The target is a DUF309 domain-containing protein from a Marinimicrobia bacterium, and the sequence used here may be a single domain of it.

Target sequence: MTKEEKLFNKGIIAFNNRQFYDAHEFWEDLWLNYKLEDAKFVQGLIQLAVSYFHFFNKNLNGARSMMKKCLTKFEPYQRVRGVDVISLKTQIIRVQNYFNEIEDTSIIEDSYIIILKVIHE

The site is mostly helical. It includes an acidic stretch (Glu25, Glu28, Asp29), hydrophobic residues such as Trp31, Leu32, Ile46 and Val50, and a loop from Tyr34 to Asp38. The binder is a 123-residue nanobody, numbered sequentially along its chain rather than by an antibody scheme.

Starting design: QVQLVESGGGLVQAGGSLRLSCTASGRSFSDYAMAWFRQAPGKERDRVSAIGNILGRTWYHDSVKGRFTISRDNAKNTVYLQMNSLKPEDTAVYYCAAITVDDSGDGGRKEYWGQGTQVTVSS

Co-folded model of the target and the binder:
Amino acid sequence: MTKEEKLFNKGIIAFNNRQFYDAHEFWEDLWLNYKLEDAKFVQGLIQLAVSYFHFFNKNLNGARSMMKKCLTKFEPYQRVRGVDVISLKTQIIRVQNYFNEIEDTSIIEDSYIIILKVIHE
Amino acid sequence: QVQLVESGGGLVQAGGSLRLSCTASGRSFSDYAMAWFRQAPGKERDRVSAIGNILGRTWYHDSVKGRFTISRDNAKNTVYLQMNSLKPEDTAVYYCAAITVDDSGDGGRKEYWGQGTQVTVSS
């Protein structure tokens, strides 16, 4: 497994364990150090992680802003690196609507915390 | 789409300090990760430091940790490199780089480079 692939996978693992700051670090290292054809997708993942990072640090405005930005980054993709981006965009829209409806960050049901599935064919 | 102008280089005695600045023209400075690279004669260009655009995370090459500090001021479209305790081995041309994604194209990574500023550290 290449250093590039390791960084991507570490980000996925960290994100799914709700280590959102760590996920952002792994994916940021990936897009800063490698000349990626899918850099926009990776930056979308960084923004998604940072949205939840802001949420759990009681920054609802930052969470809303980053969720909106990541949705824009994912727009041209259907499937990248084994991730079903069509499904991911649907999940992001659901979370975005939730963040826009609530008044504070005190409670979130687990169903609003996205789990990234990587399936290679 | 962005132009970068470095300043602040020059000649300095070992142990001295310099502050490099890089001012970006154009829009959306807050969308760029910023980095400083250096290239000494006969050497490859190496990344010295970088600062992220999303949470402001910083990186330092091991050879400059504790001596150099990167910072950015998004209101002034400027990234800085404060260089303290300078050594002759820090002598190089220092380049500012801006790193982003191509939002209008295929989503690839884009790099923009300045012209460089010479730093010479004499013993």
């Amino acid at each position: 497994m290449t250093k590039e692939e390791k960084l991507f996978n570490k980000g996925i693992i960290a994100f799914n364990n709700r280590q959102f700051y760590d996920a952002h670090e792994f994916w940021e290292d990936l897009w800063l150090n490698y000349k990626l054809e899918d850099a926009k997708f990776v930056q979308g993942l960084i923004q998604l992680a940072v949205s939840y990072f802001h949420f759990f640090n009681k920054n609802l405005n930052g969470a809303r802003s980053m969720m909106k930005k990541c949705l824009t980054k994912f727009e041209p993709y259907q499937r990248v690196r084994g991730v079903d981006v069509i499904s991911l965009k649907t999940q992001i829209i659901r979370v975005q609507n939730y963040f826009n409806e609530i008044e504070d960050t005190s409670i979130i049901e687990d169903s609003y915390i996205i789990i990234l599935k990587v399936i290679h064919e | 789409q962005v132009q970068l102008v470095e300043s602040g280089g020059g000649l300095v005695q070992a142990g001295g300090s310099l502050r490099l600045s890089c001012t970006a023209s154009g829009r959306s400075f807050s969308d760029y990760a910023m980095a400083w690279f250096r290239q000494a004669p006969g050497k490859e260009r190496d990344r010295v430091s970088a600062i992220g655009n999303i949470l402001g995370r910083t990186w330092y090459h091991d050879s400059v940790k504790g001596r150099f500090t990167i910072s950015r001021d998004n209101a002034k479209n400027t990234v800085y490199l404060q260089m303290n305790s300078l050594k002759p081995e820090d002598t190089a041309v220092y380049y500012c780089a801006a790193i982003t994604v191509d939002d209008s194209g295929d989503g690839g990574r884009k790099e923009y480079w300045g012209q460089g500023t010479q730093v010479t550290v004499s013993s």

Every structure and binding outcome here is a computational prediction, not a measurement. Each variant makes one edit to the reference, the best design so far, and is compared with it. The starting design is the first reference.

## Variant 1: R109T

How does R109T alter the interaction between binder and target?

The predicted interaction is diminished. The binder's Arg109, in CDR3, hydrogen-bonds to the backbone of the target's Trp31 and Leu32. The shorter threonine bonds to the backbone of Tyr34 and Leu36 instead and rests against Lys35, while the main-chain bond to Leu36 survives. In this design, the new contacts apparently do not make up for the old.

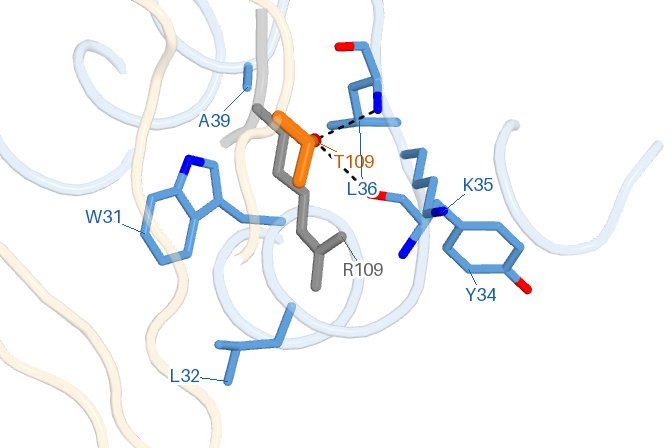
R109T beside the target's Trp31, Leu32, Tyr34, Lys35 and Leu36, with the old side chain gray, the new one orange and target residues blue. Here and below, any dashes link polar atoms that lie close in one sampled model; the discussion ignores those that don't recur across predictions.

## Variant 2: L55Y

True or false: would L55Y boost affinity for the target?

False; predicted affinity falls sharply. Leu55 in the binder's CDR2 nestles among the target's Tyr21, His24, Val50 and Phe53. With tyrosine, the complex cannot be modelled with confidence. This largely aromatic patch may suit a compact aliphatic side chain better than a longer ring with a polar tip.

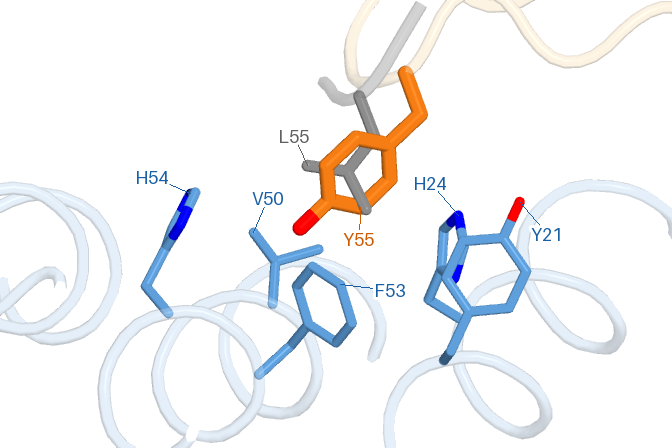
L55Y with the target's Tyr21, His24, Val50, Phe53 and His54.

## Variant 3: E111P

Where does the E111P variant land relative to the reference?

It is predicted to land far below, with no reliable binding geometry. The binder's Glu111, in CDR3, only grazes the target's Lys35, so direct contacts explain little. Proline restricts the backbone and removes its hydrogen-bond donor, which may disturb the shape of CDR3.

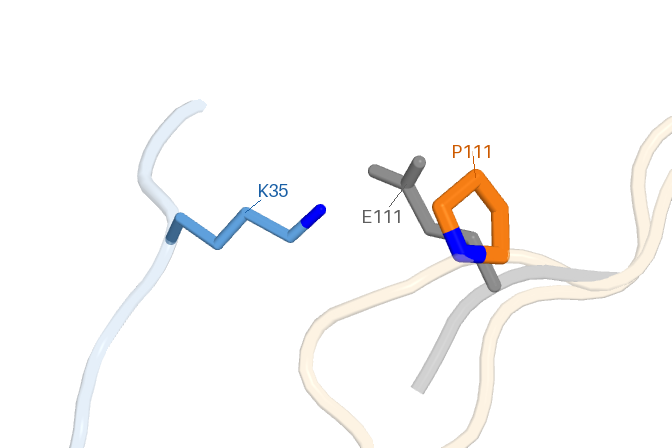
E111P near the target's Lys35, with the variant laid onto the earlier design's pose.

## Variant 4: R57Y

In which direction does R57Y shift affinity?

Upward; affinity likely rises. The binder's Arg57, in CDR2, forms salt bridges with the target's Glu25, Glu28 and Asp29. Tyrosine gives these up, lies against the same residues and extends to Leu32. Elsewhere, the binder's Ala50 gains packing with the target's Leu32, and its Arg47 and Trp59 with Asn33.

Exposed salt bridges compete with water, so a ring covering this surface may be worth more than a matching charge. R57Y is carried forward into the reference.

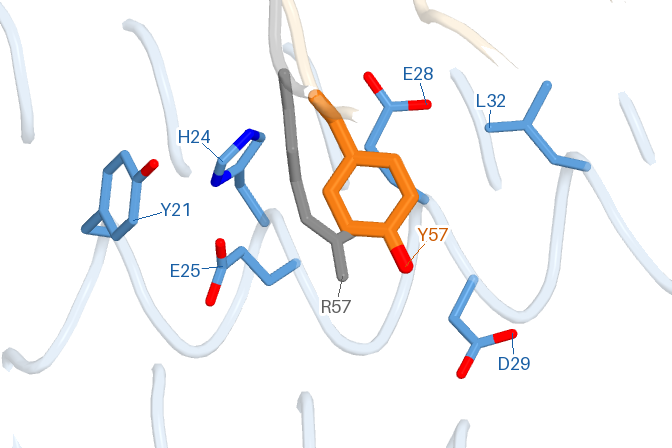
R57Y with the target's His24, Glu25, Glu28, Asp29 and Leu32.

## Variant 5: I99P

Would you expect I99P to destabilise the complex?

Yes, the complex is likely destabilised severely, and no dependable pose emerges. Ile99, near the start of the binder's CDR3, leans on the target's Trp31. Proline probably offers that ring less hydrophobic surface, and it may also distort the base of the loop.

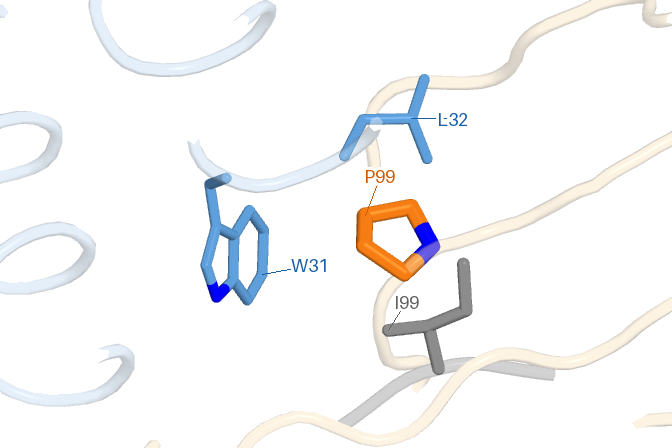
I99P next to the target's Trp31 and Leu32.

## Variant 6: G52Q

Is binding gained or reduced with G52Q?

Predicted binding is reduced. Gly52 in the binder's CDR2 makes only faint contact with the target's Glu28. Glutamine presses against Glu28 and hydrogen-bonds to it, but the binder's Tyr57 loses its contact with the target's Asp29. The added side chain may crowd its neighbours, costing more than the new bond returns.

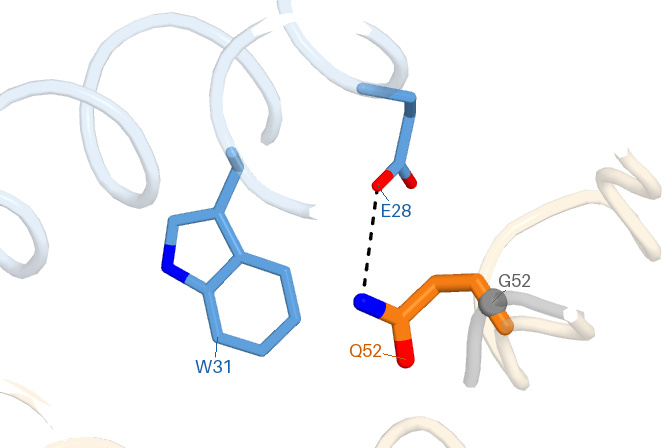
G52Q with the target's Glu28 and Trp31.

## Variant 7: I54R

What does I54R do to the interaction with the target?

The modelled interaction is greatly diminished. The binder's Ile54, in CDR2, sits against the target's Gln43, Ile46 and Val50. Arginine still touches Ile46 and Val50 and adds a salt bridge to Glu28, but the Gln43 contact goes, as does the packing of the binder's Ala50 on the target's Leu32. A long, charged side chain seems a poor fit for this mostly hydrophobic spot.

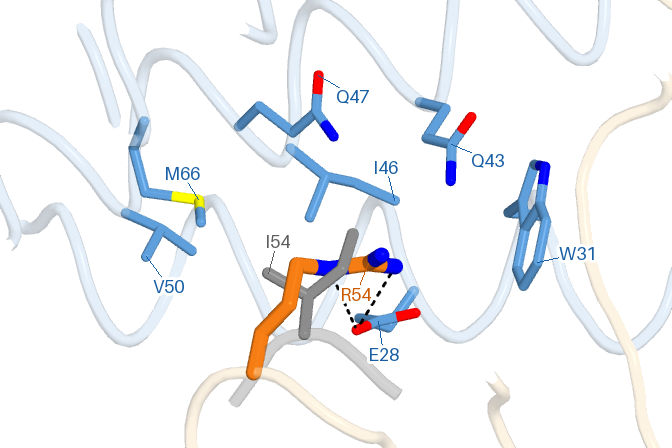
I54R among the target's Glu28, Gln43, Ile46 and Val50.

## Variant 8: G52R

True or false: would G52R raise affinity?

False; computed affinity drops steeply, and the binder's placement becomes uncertain. Arginine could in principle pair with the target's Glu28, which the binder's Gly52 just brushes. Yet glutamine does worse than glycine here and the larger arginine worse still, which suggests a shortage of room.

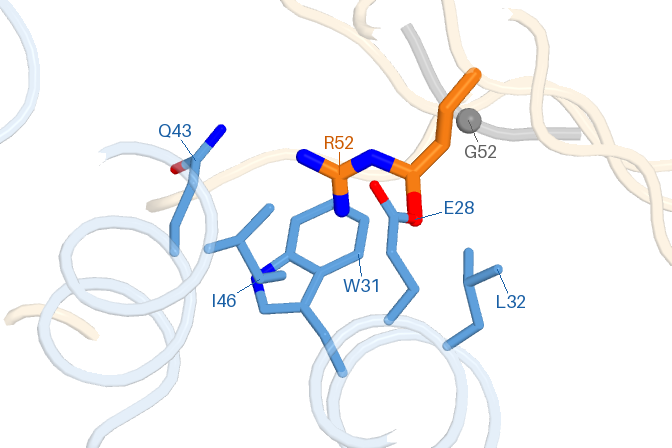
G52R with the target's Glu28, Trp31, Leu32, Gln43 and Ile46.

## Variant 9: R109L

Where does R109L stand against the reference?

Far below it in the predictions, with no trustworthy pose. In the current reference, the binder's Arg109 hydrogen-bonds to the backbone of the target's Trp31, Leu32 and Tyr34 and also packs against Leu32. A leucine side chain cannot make such bonds, so it may leave these backbone groups without a partner.

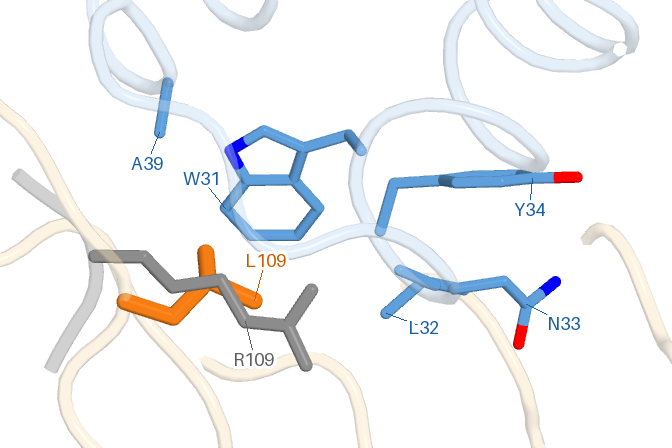
R109L beside the target's Trp31, Leu32, Asn33 and Tyr34.

## Variant 10: A33P

Which way does A33P move affinity?

Downward; affinity likely drops a long way. The binder's Ala33, in CDR1, touches the target's Trp31. Proline keeps that contact and adds Leu32, so lost packing is not the explanation. Its ring may be too bulky here, or may strain the binder's backbone.

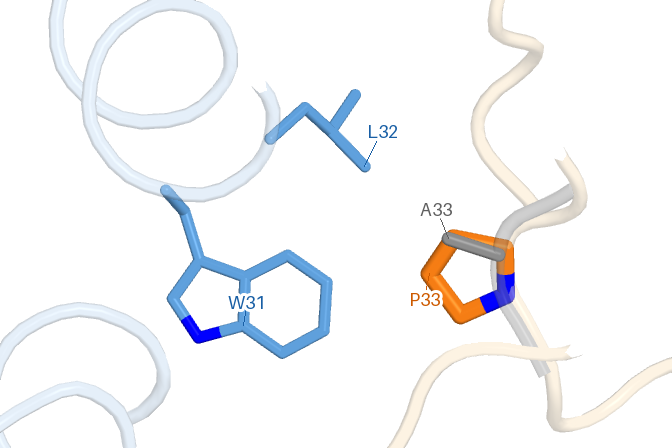
A33P against the target's Trp31 and Leu32.

## Variant 11: R109I

Should R109I be expected to destabilise the complex?

Yes, a large loss of stability is predicted. At the binder's position 109, isoleucine packs against the target's Trp31 and Ala39 but loses arginine's hydrogen bonds to the backbone of Trp31, Leu32 and Tyr34. Together with the leucine result, this suggests that hydrophobic contact cannot replace a polar group here.

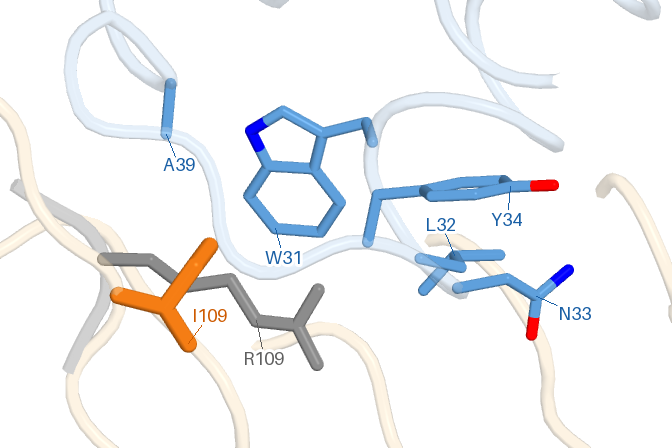
R109I with the target's Trp31, Leu32, Tyr34 and Ala39.

## Variant 12: R109T

Is binding gained or reduced when R109T is made alongside the binder's Tyr57?

Predicted binding is gained. Threonine gives up arginine's bonds to the backbone of the target's Trp31, Leu32 and Tyr34. It settles against Lys35 and hydrogen-bonds to the backbone of Leu36 through both its hydroxyl and its main chain. The binder's Asp103 also gains a salt bridge to the target's Lys40.

The same edit lowers predicted binding in the starting design, which differs only at position 57. The contacts do not fully explain the reversal, though arginine may have less to offer here, having already lost its main-chain bond to Leu36. R109T joins R57Y in the reference.

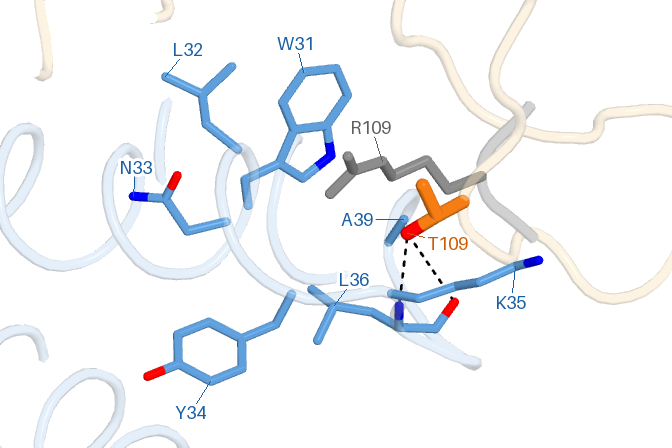
R109T beside the target's Trp31, Leu32, Tyr34, Lys35 and Leu36.

## Variant 13: A33G

How does A33G change the interaction?

The predicted interaction is enhanced. Without alanine's methyl group, the binder's position 33 no longer packs against the target's Trp31 and only skims it and Leu32. Meanwhile the binder's Ile99 gains contact with Leu32, and its Thr109 gains a hydrogen bond to the backbone of the target's Tyr34. Removing bulk may let CDR3 seat more closely. A33G is kept in the reference.

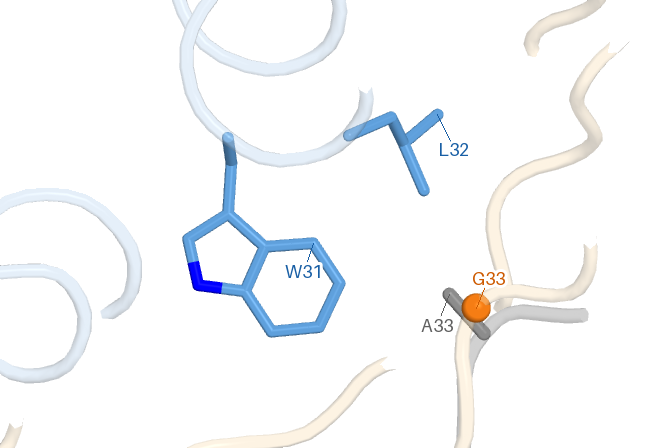
A33G facing the target's Trp31 and Leu32.

## Variant 14: G33L

True or false: would G33L strengthen binding?

False; predicted affinity goes down heavily. Leucine restores packing on the target's Trp31, but the interface rearranges. The binder's Arg47 trades its contacts with the target's Asn33 for Leu32, which the binder's Trp59 now also touches. The binder's Tyr57 leaves the target's Glu25 and gains a hydrogen bond to Asp29. With glycine ahead of alanine, and proline and leucine far behind, space at this position appears tight.

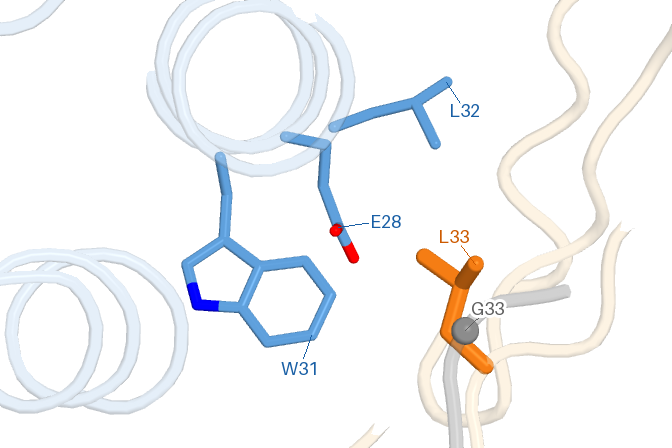
G33L with the target's Glu28, Trp31 and Leu32.

## Variant 15: Y57K

Where does Y57K land relative to the reference?

It is computed to land far below. The binder's Tyr57 covers the target's Glu25, Glu28, Asp29 and Leu32. Lysine is modelled on another part of the target altogether, bonding to the backbone of Glu101 and forming a salt bridge with Glu103. The binder's Ala50 and Ile99 lose the target's Leu32, and its Arg47 loses the bond to Asn33. As with arginine, positive charge seems a poorer match for the acidic stretch than a broad ring.

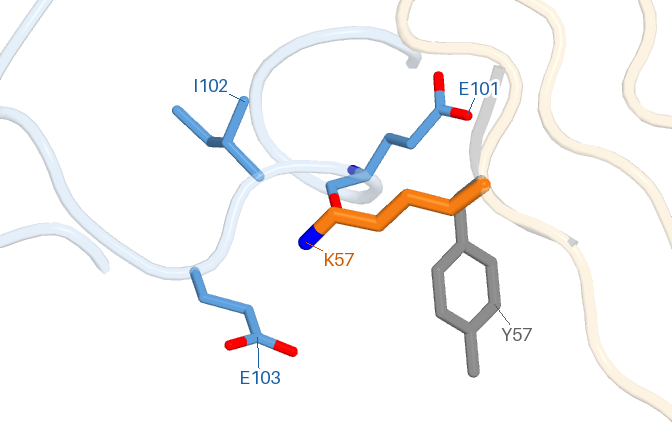
Y57K near the target's Glu101, Ile102 and Glu103, with the old binder laid onto the new pose.

## Variant 16: T109L

In which direction does T109L push affinity?

Downward; a large drop is predicted. At the binder's position 109, leucine keeps the main-chain bond to the target's Leu36 and touches Ala39. However, threonine's side-chain bonds to the backbone of Tyr34 and Leu36 disappear, along with its Lys35 contact, and the binder's Ile99 slips off the target's Leu32. This again points to a need for a side chain that can hydrogen-bond.

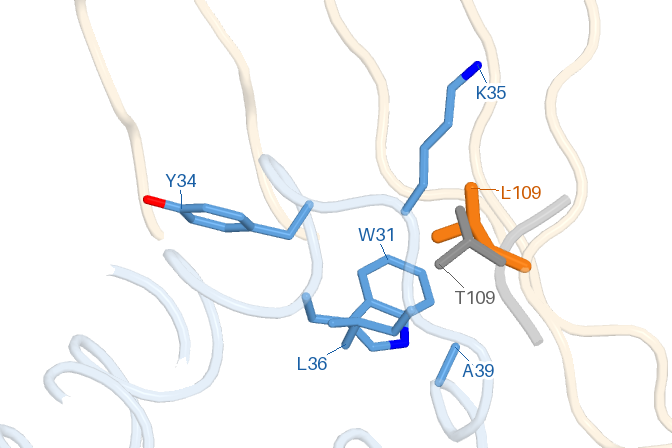
T109L with the target's Tyr34, Lys35, Leu36 and Ala39.

## Variant 17: D106G

Would you expect D106G to destabilise the complex?

No, stability likely stays about the same. Position 106 in the binder's CDR3 lies at the fringe of the target's Glu37 and Tyr77, whether it holds aspartate or glycine. It appears to contribute little, and the reference keeps aspartate.

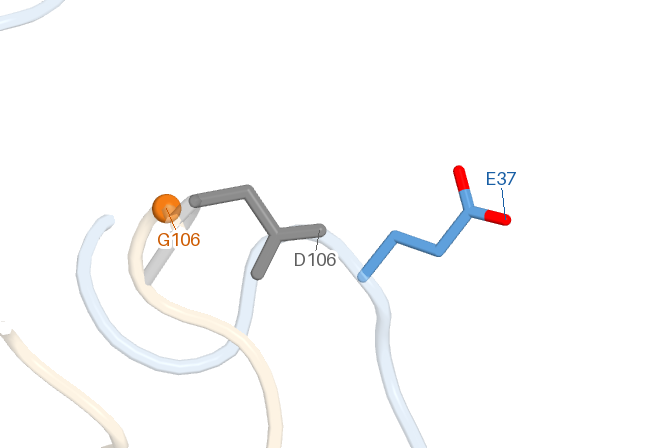
D106G near the target's Glu37.

## What this target wants

The best design overall is variant 13, which carries A33G, R57Y and R109T. It is predicted to bind far better than the starting design, and its interface is modelled with confidence.

Final design: QVQLVESGGGLVQAGGSLRLSCTASGRSFSDYGMAWFRQAPGKERDRVSAIGNILGYTWYHDSVKGRFTISRDNAKNTVYLQMNSLKPEDTAVYYCAAITVDDSGDGGTKEYWGQGTQVTVSS

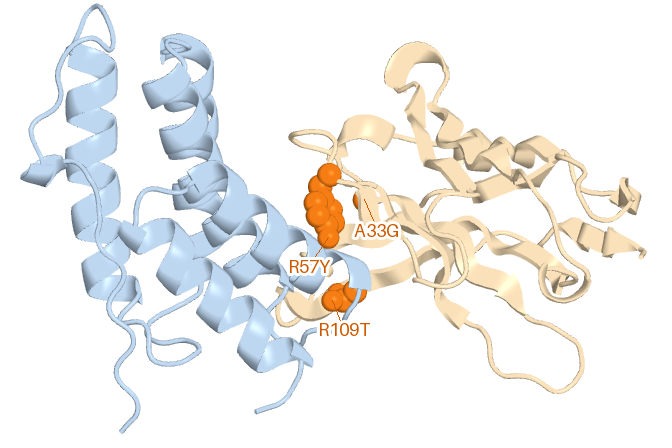
The whole final complex, with the target pale blue, the binder pale orange and the side chains that differ from the start as orange spheres.

In the binder's CDR2, the predictions favor aliphatic side chains at 54 and 55, with isoleucine on the target's Val50 and leucine among Tyr21, His24, Val50 and Phe53. At 57 they favor tyrosine, lying across the target's acidic stretch and onto Leu32.

In CDR3, they favor isoleucine at 99, against the target's Trp31 and Leu32. Position 109 does best with a polar side chain that bonds to the target's backbone, and threonine is preferred once Tyr57 is present. The binder's Arg47, Ala50, Trp59, Val101, Asp103 and Gly107 also contact the target, but no variant tests them.

The predictions favor glycine at the binder's positions 33 and 52, where added bulk does worse even when it makes new contacts. They argue against proline at 33, 99 or 111, tyrosine at 55, and leucine or isoleucine at 109. Although the site is partly acidic, they also disfavor positive charge at 52, 54 and 57, where a close fit appears to matter more than a salt bridge.